# Side-chain replacements in a minibinder against a dinitrogenase iron-molybdenum cofactor biosynthesis protein

The target was a dinitrogenase iron-molybdenum cofactor biosynthesis protein from Bacteroidota.

Target sequence: MKVLIAAKSEGWDAMVSDRFGRAPGFSVYNTETNKLEWHSNTENLKAEHGVGIQAAQIAASHQAELVITGGNFGPKASEVLQKTGAKLVDYAGDITVKAAIEKFVK

Starting binder sequence: SLEALISQAKSPMDLVLVVFQNFGILERIEEWRRQGGESLRKAARLVELVQRFTSAVDRDAPMDELKRLARELRRAVNQ

Predicted structure:
């Protein structure tokens, strides 16, 4: 399955981002291959509105079944993600991407 | 058809799902970026239209405006 984690930077040792829509990017973990891919979000940070909905689009395009953020998703992002059937983990805390995967995957 | 899905959407979130699950927008942006050259302009246009659509949804714009933007998005992704 695919897991999408809001992250401050690329890699396993990067910290989970408190912000979902305004995260610097997303790490996409594939549980079948154990590969971690990076999707930059810096292009979207200019928008005054809709960033949460755009971040939810990124999760949906990767077919993420689990989405993790350090803080909250926001109401419209949460609504989109729930309608796609993804499971949501908010308030994951001040932890690494690796630690979040270890804690919430499986 | 995609036009039927757009026309039949009854709520903003239903329309969001139609757009996100059927248009292939992010895949096309990546494809055009890999091609480079004039395709970069098409990718930038598509990014702009996604931002206009998602912003309008976030601002609770009227359903007619959302559908017009969705149709503009559909045309742009297929150009």
């Amino acid at each position: 399955m695919k897991v999408l984690i809001a992250a401050k930077s690329e890699g396993w040792d990067a910290m989970v981002s408190d912000r979902f829509g305004r995260a610097p990017g997303f790490s996409v973990y594939n549980t079948e291959t154990n590969k971690l891919e990076w999707h930059s979000n810096t292009e979207n940070l200019k928008a005054e509105h809709g960033v949460g909905i755009q971040a939810a689009q990124i999760a949906a395009s990767h077919q993420a079944e689990l989405v993790i953020t350090g803080g909250n998703f926001g109401p419209k992002a949460s609504e989109v993600l729930q309608k796609t059937g993804a499971k949501l983990v908010d308030y994951a805390g001040d932890i690494t991407v690796k630690a979040a995967i270890e804690k919430f995957v499986k | 058809s995609l036009e039927a899905l757009i026309s039949q959407a009854k709520s903003p979130m239903d329309l969001v799902l139609v757009v996100f699950q059927n248009f292939g927008i992010l895949e096309r942006i990546e494809e055009w970026r890999r091609q480079g050259g004039e395709s970069l302009r098409k990718a930038a246009r598509l990014v702009e239209l996604v931002q206009r659509f998602t912003s309008a949804v976030d601002r609770d714009a009227p359903m007619d405006e959302l559908k017009r933007l969705a149709r503009e998005l559909r045309r742009a992704v297929n150009q």

All structures and binding outcomes here were predicted by computation, and none was measured in an assay.

## Step 1: V57G

V57G removed the side chain of binder Val57, a helix 4 residue that lay against target Ile53 and made a backbone hydrogen bond to Lys76. The prediction was tighter binding than at the start, and the replacement was kept.

Gly57 only grazed those residues, but binder Met13 reached Ile53 and Lys76, and binder Asp14 formed a salt bridge with Lys83. Although some contacts elsewhere lapsed, removing bulk may have let helix 2 settle closer to the target.

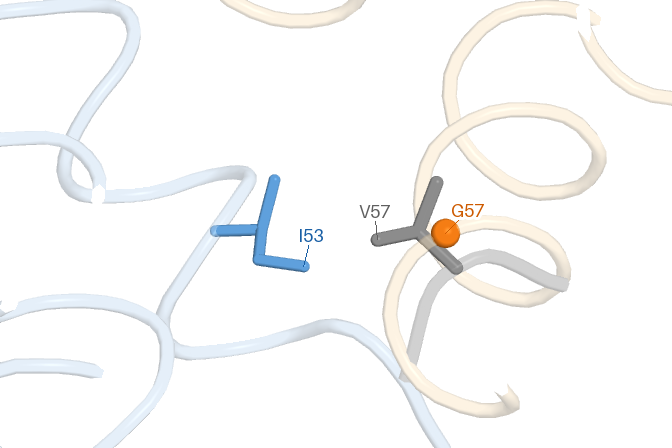
V57G beside target Ile53, with the old side chain gray, the new one orange and target residues blue. Throughout, dashed lines are the polar contacts of just the one model drawn; the text follows the consensus of the predictions, so the two can differ.

## Step 2: V16F

V16F enlarged binder Val16, which touched target Ile53 and Val80 from helix 2. The variant was predicted to lose much affinity relative to the best design so far, and was dropped.

Phe16 touched Ile53 alone, and binder Met13 lost Ile53 and Lys76. The ring probably crowded a space suited to a small hydrophobic group.

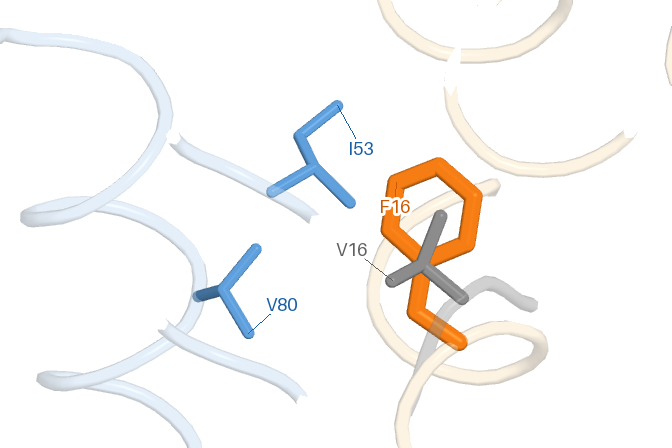
V16F with target Ile53 and Val80.

## Step 3: F20S

F20S replaced binder Phe20 in helix 2, whose ring covered target Ile53, Ala56, Gln57 and Ala60. In the model, this form performed on a par with the best design so far, so phenylalanine stayed.

Ser20 touched and hydrogen-bonded to Gln57, while binder Val16 and Thr54 picked up contacts. These gains may have offset the loss of the ring.

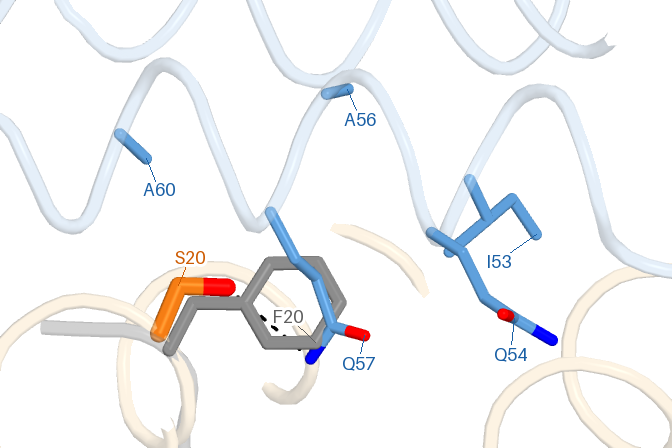
F20S with target Ile53, Gln54, Ala56, Gln57 and Ala60.

## Step 4: L17V

L17V shortened binder Leu17, a helix 2 residue resting against target Lys83. The variant showed improved predicted binding and became the best design so far.

Val17 met Val80 and Thr84 as well as Lys83. Binder Gln21 also reached Thr84, and binder Asp58 reached Ile53. The compact, branched side chain apparently fitted this target helix more closely.

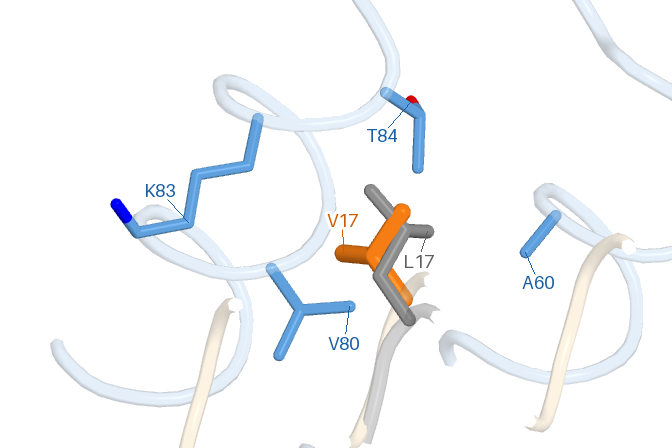
L17V with target Ala60, Val80, Lys83 and Thr84.

## Step 5: M13A

M13A trimmed binder Met13, which stretched from helix 2 across target Ile53, Lys76, Glu79, Val80 and Lys83. It left a much weaker binder in the prediction and was discarded.

Ala13 retained only Glu79 and Lys83, and binder Phe20 lost Ile53 and Ala56. Methionine's long, flexible chain probably filled hydrophobic space that a methyl group could not reach.

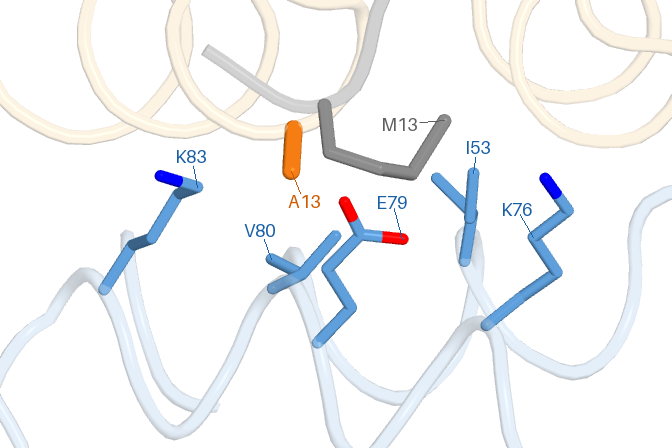
M13A with target Ile53, Lys76, Glu79, Val80 and Lys83.

## Step 6: R75E

R75E reversed the charge of binder Arg75 in helix 5, which had no lasting contact with the target. Computed binding strength seemed level with the best design so far, and arginine stayed.

Glu75 made no lasting contact either, so the position was probably too remote for its charge to matter.

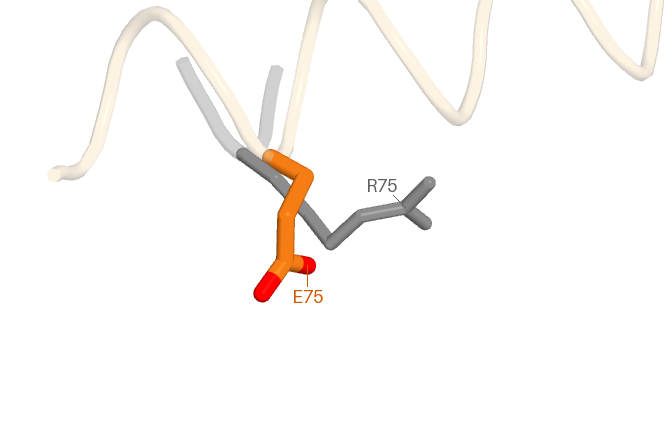
R75E, with no target residue near enough to draw.

## Step 7: F20Y

F20Y added a hydroxyl to binder Phe20, then in contact with target Ile53, Ala56, Gln57, Ala60 and Val80. Introducing it gave far looser predicted binding, and it was not kept.

The variant could not be placed reliably on the target, so its contacts offered no explanation. Since the small, polar serine had been tolerated, the likelier problem was a lack of room for a hydroxyl at the ring's tip.

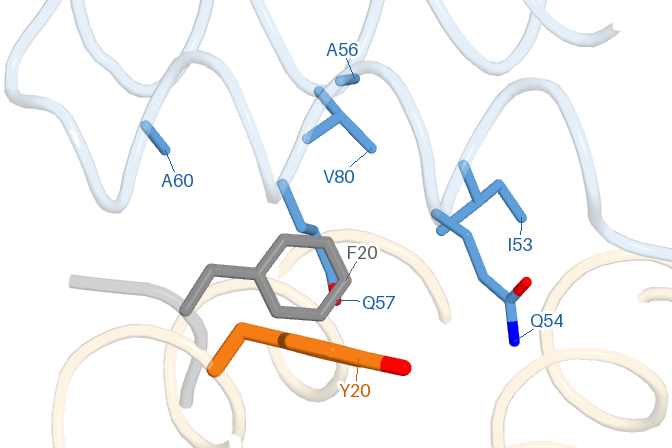
F20Y with target Ile53, Gln54, Ala56, Gln57, Ala60 and Val80.

## Step 8: L26V

L26V shortened binder Leu26, which sat in helix 3 against target Gln57, Ile58 and Ser61. The variant was expected to keep about the affinity of the best design so far, and leucine was retained.

Val26 held Gln57 and Ser61 but lost Ile58, suggesting that this contact alone contributed little.

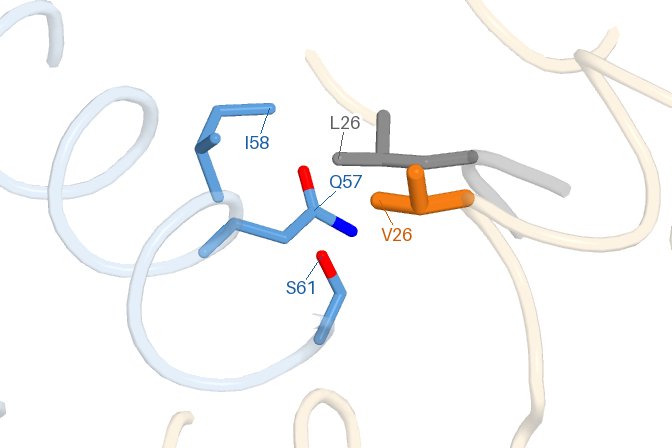
L26V with target Gln57, Ile58 and Ser61.

## Step 9: L26F

L26F put an aromatic ring in place of the same leucine, next to target Gln57, Ile58 and Ser61. This form performed worse in the model than the best design so far and was set aside.

Like valine, Phe26 kept Gln57 and Ser61 and missed Ile58. This time, however, binder Arg33 lost its salt bridge with Glu43, and binder Phe20 lost Ala56. The extra bulk may have pushed neighbouring parts of the interface apart.

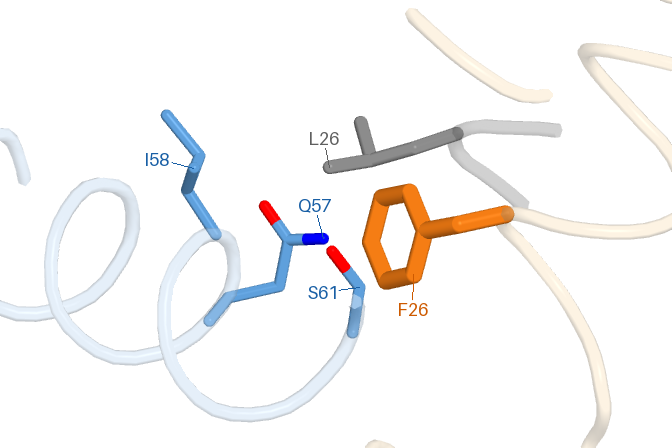
L26F with target Gln57, Ile58 and Ser61.

## Step 10: D14K

D14K reversed the charge of binder Asp14, the helix 2 residue in a salt bridge with target Lys83. The variant showed greatly reduced binding in the prediction and was dropped.

No dependable bound arrangement emerged. Repulsion between the new lysine and Lys83 was a plausible cause, though this step could not separate it from the loss of the salt bridge.

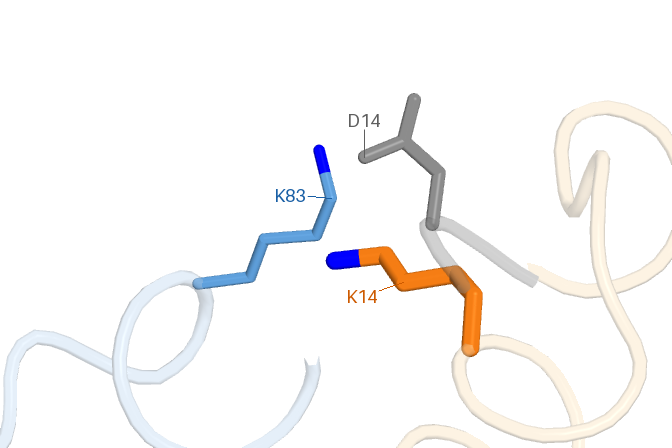
D14K near target Lys83, with the variant laid onto the earlier design's pose.

## Step 11: D58N

D58N neutralized binder Asp58 in helix 4, which touched target Gly50 and Ile53 and hydrogen-bonded to the Gly50 backbone. The modelled result was a far weaker binder, so aspartate stayed.

Asn58 still touched Gly50 but lost the hydrogen bond and Ile53. Binder Phe20 and Gln21 also lost contacts. A carboxylate accepts hydrogen bonds from backbone NH groups more strongly than an amide does, which may explain why so similar a shape did not suffice.

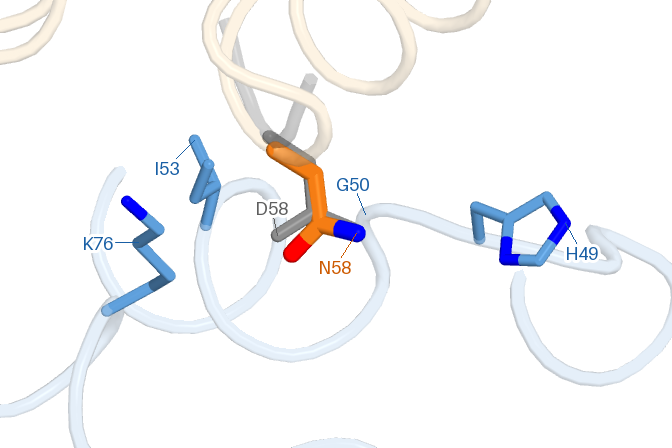
D58N with target His49, Gly50, Ile53 and Lys76.

## Step 12: V17R

V17R placed a long, charged side chain at binder position 17, where valine nestled against target Val80, Lys83 and Thr84. Predicted binding strength seemed far lower than for the best design so far, and valine remained.

The model found no trustworthy placement for this variant. Arginine was probably too large for a site that preferred valine to leucine, and it would have brought positive charge near Lys83.

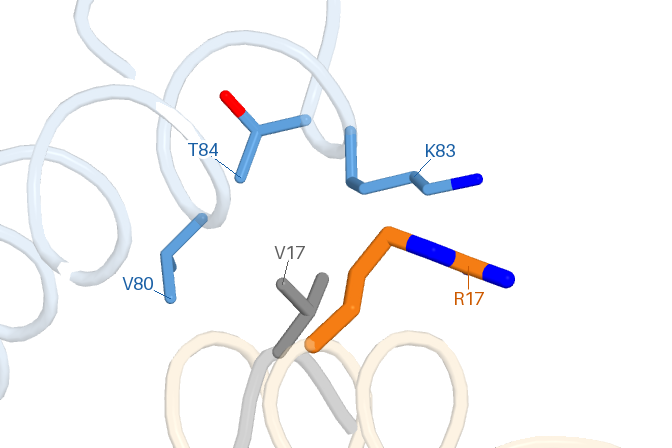
V17R with target Val80, Lys83 and Thr84.

## Step 13: V50N

V50N put a polar amide in place of binder Val50 in helix 4, which only brushed target Gln57. With it, the prediction was much tighter binding, and the variant became the best design so far.

Asn50 hydrogen-bonded to Gln57, and binder Asp58 gained a backbone hydrogen bond to Lys76. Unlike valine, asparagine could pair with the glutamine's amide, which likely turned a marginal contact into a useful one.

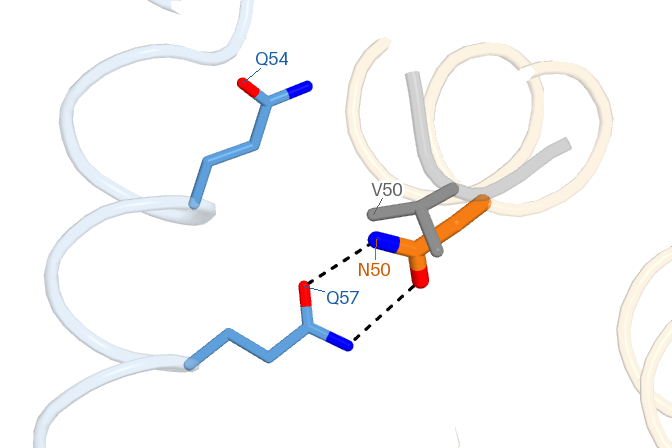
V50N with target Gln54 and Gln57.

## Step 14: S55A

S55A removed the hydroxyl of binder Ser55 in helix 4, which skimmed target His49. The variant was predicted to roughly match the affinity of the best design so far and was not adopted.

Ala55 lay at the fringe of His49 and Gly50, so the hydroxyl had probably added little. The backbone hydrogen bond from binder Asp58 to Lys76 disappeared without evident cost, suggesting that it had not driven the previous step's gain.

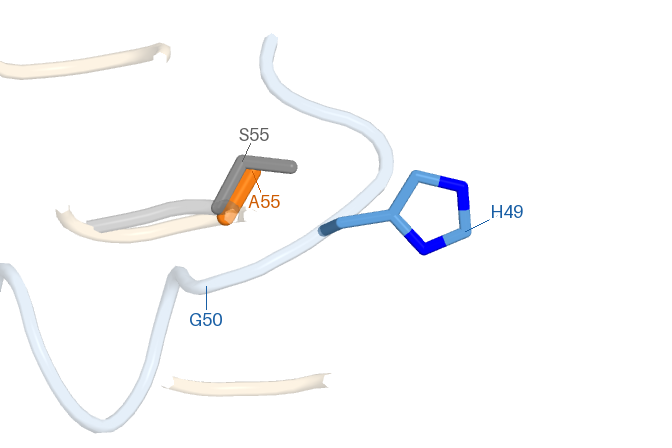
S55A with target His49 and Gly50.

## Step 15: D14A

D14A removed the charge of binder Asp14, the salt-bridge partner of target Lys83. This form was computed to perform about as well as the best design so far, and aspartate stayed.

Ala14 scarcely reached Lys83, so the salt bridge appeared dispensable. The setback with D14K therefore probably came from adding lysine more than from losing aspartate.

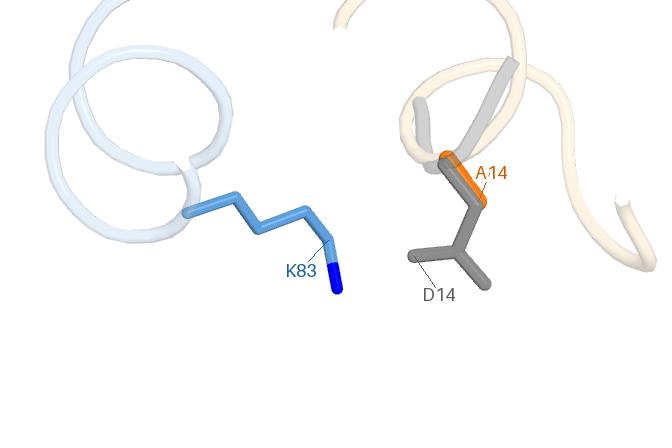
D14A with target Lys83.

## Step 16: V16F

V16F was tried again, now in a binder carrying L17V and V50N, where Val16 touched target Val80. The variant showed sharply reduced predicted binding and was discarded.

Phe16 touched Ile53 instead of Val80, while binder Met13 lost Ile53 and binder Val17 lost Val80. As in step 2, the ring seemed to displace its neighbours.

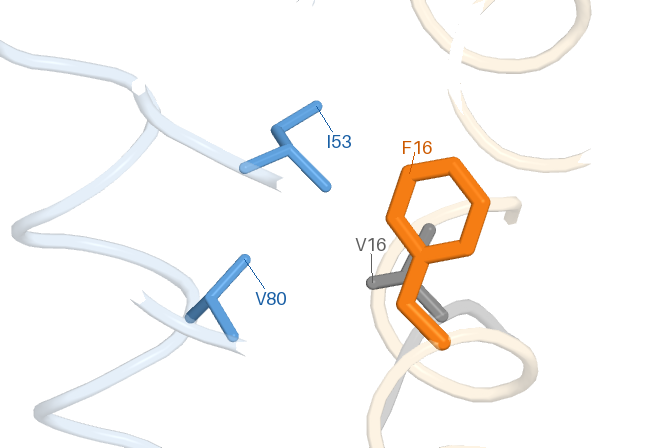
V16F in the later design, with target Ile53 and Val80.

## The final design and what the target wants

The best design overall carried V57G, L17V and V50N. It was predicted to bind far better than the starting design, with a confidently modelled interface.

Final binder sequence: SLEALISQAKSPMDLVVVVFQNFGILERIEEWRRQGGESLRKAARLVELNQRFTSAGDRDAPMDELKRLARELRRAVNQ

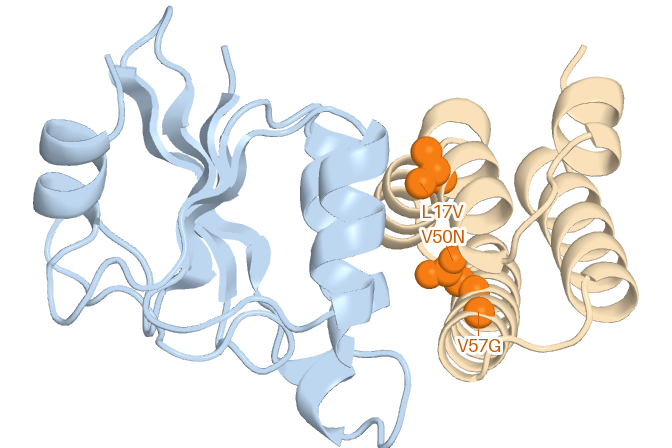
The whole final complex, with the target pale blue, the binder pale orange and side chains that differ from the start as orange spheres.

The predictions favored close hydrophobic contact between binder helix 2 and the target surface formed by Ile53 and the helix running from Lys76 to Thr84. This called for a long methionine at binder position 13 and compact valines at 16 and 17, with glycine at 57 apparently making room. Position 20 accepted phenylalanine or serine, and position 26 leucine or valine.

In binder helix 4, the predictions favored precise polar partners: asparagine at 50 for target Gln57, and aspartate at 58 for the target Gly50 backbone. Binder Thr54, Arg33 and Asp60 also made polar contacts, with target Gln54, Glu43 and Lys76 respectively, but their importance went untested. The replacements tried at binder positions 55 and 75 made little difference, as did alanine at 14.

The changes to avoid in the binder, by these predictions, were added bulk (phenylalanine at 16 or 26, tyrosine at 20), positive charge near target Lys83 (lysine at 14, arginine at 17), trimming Met13 to alanine, and exchanging the carboxylate of Asp58 for an amide.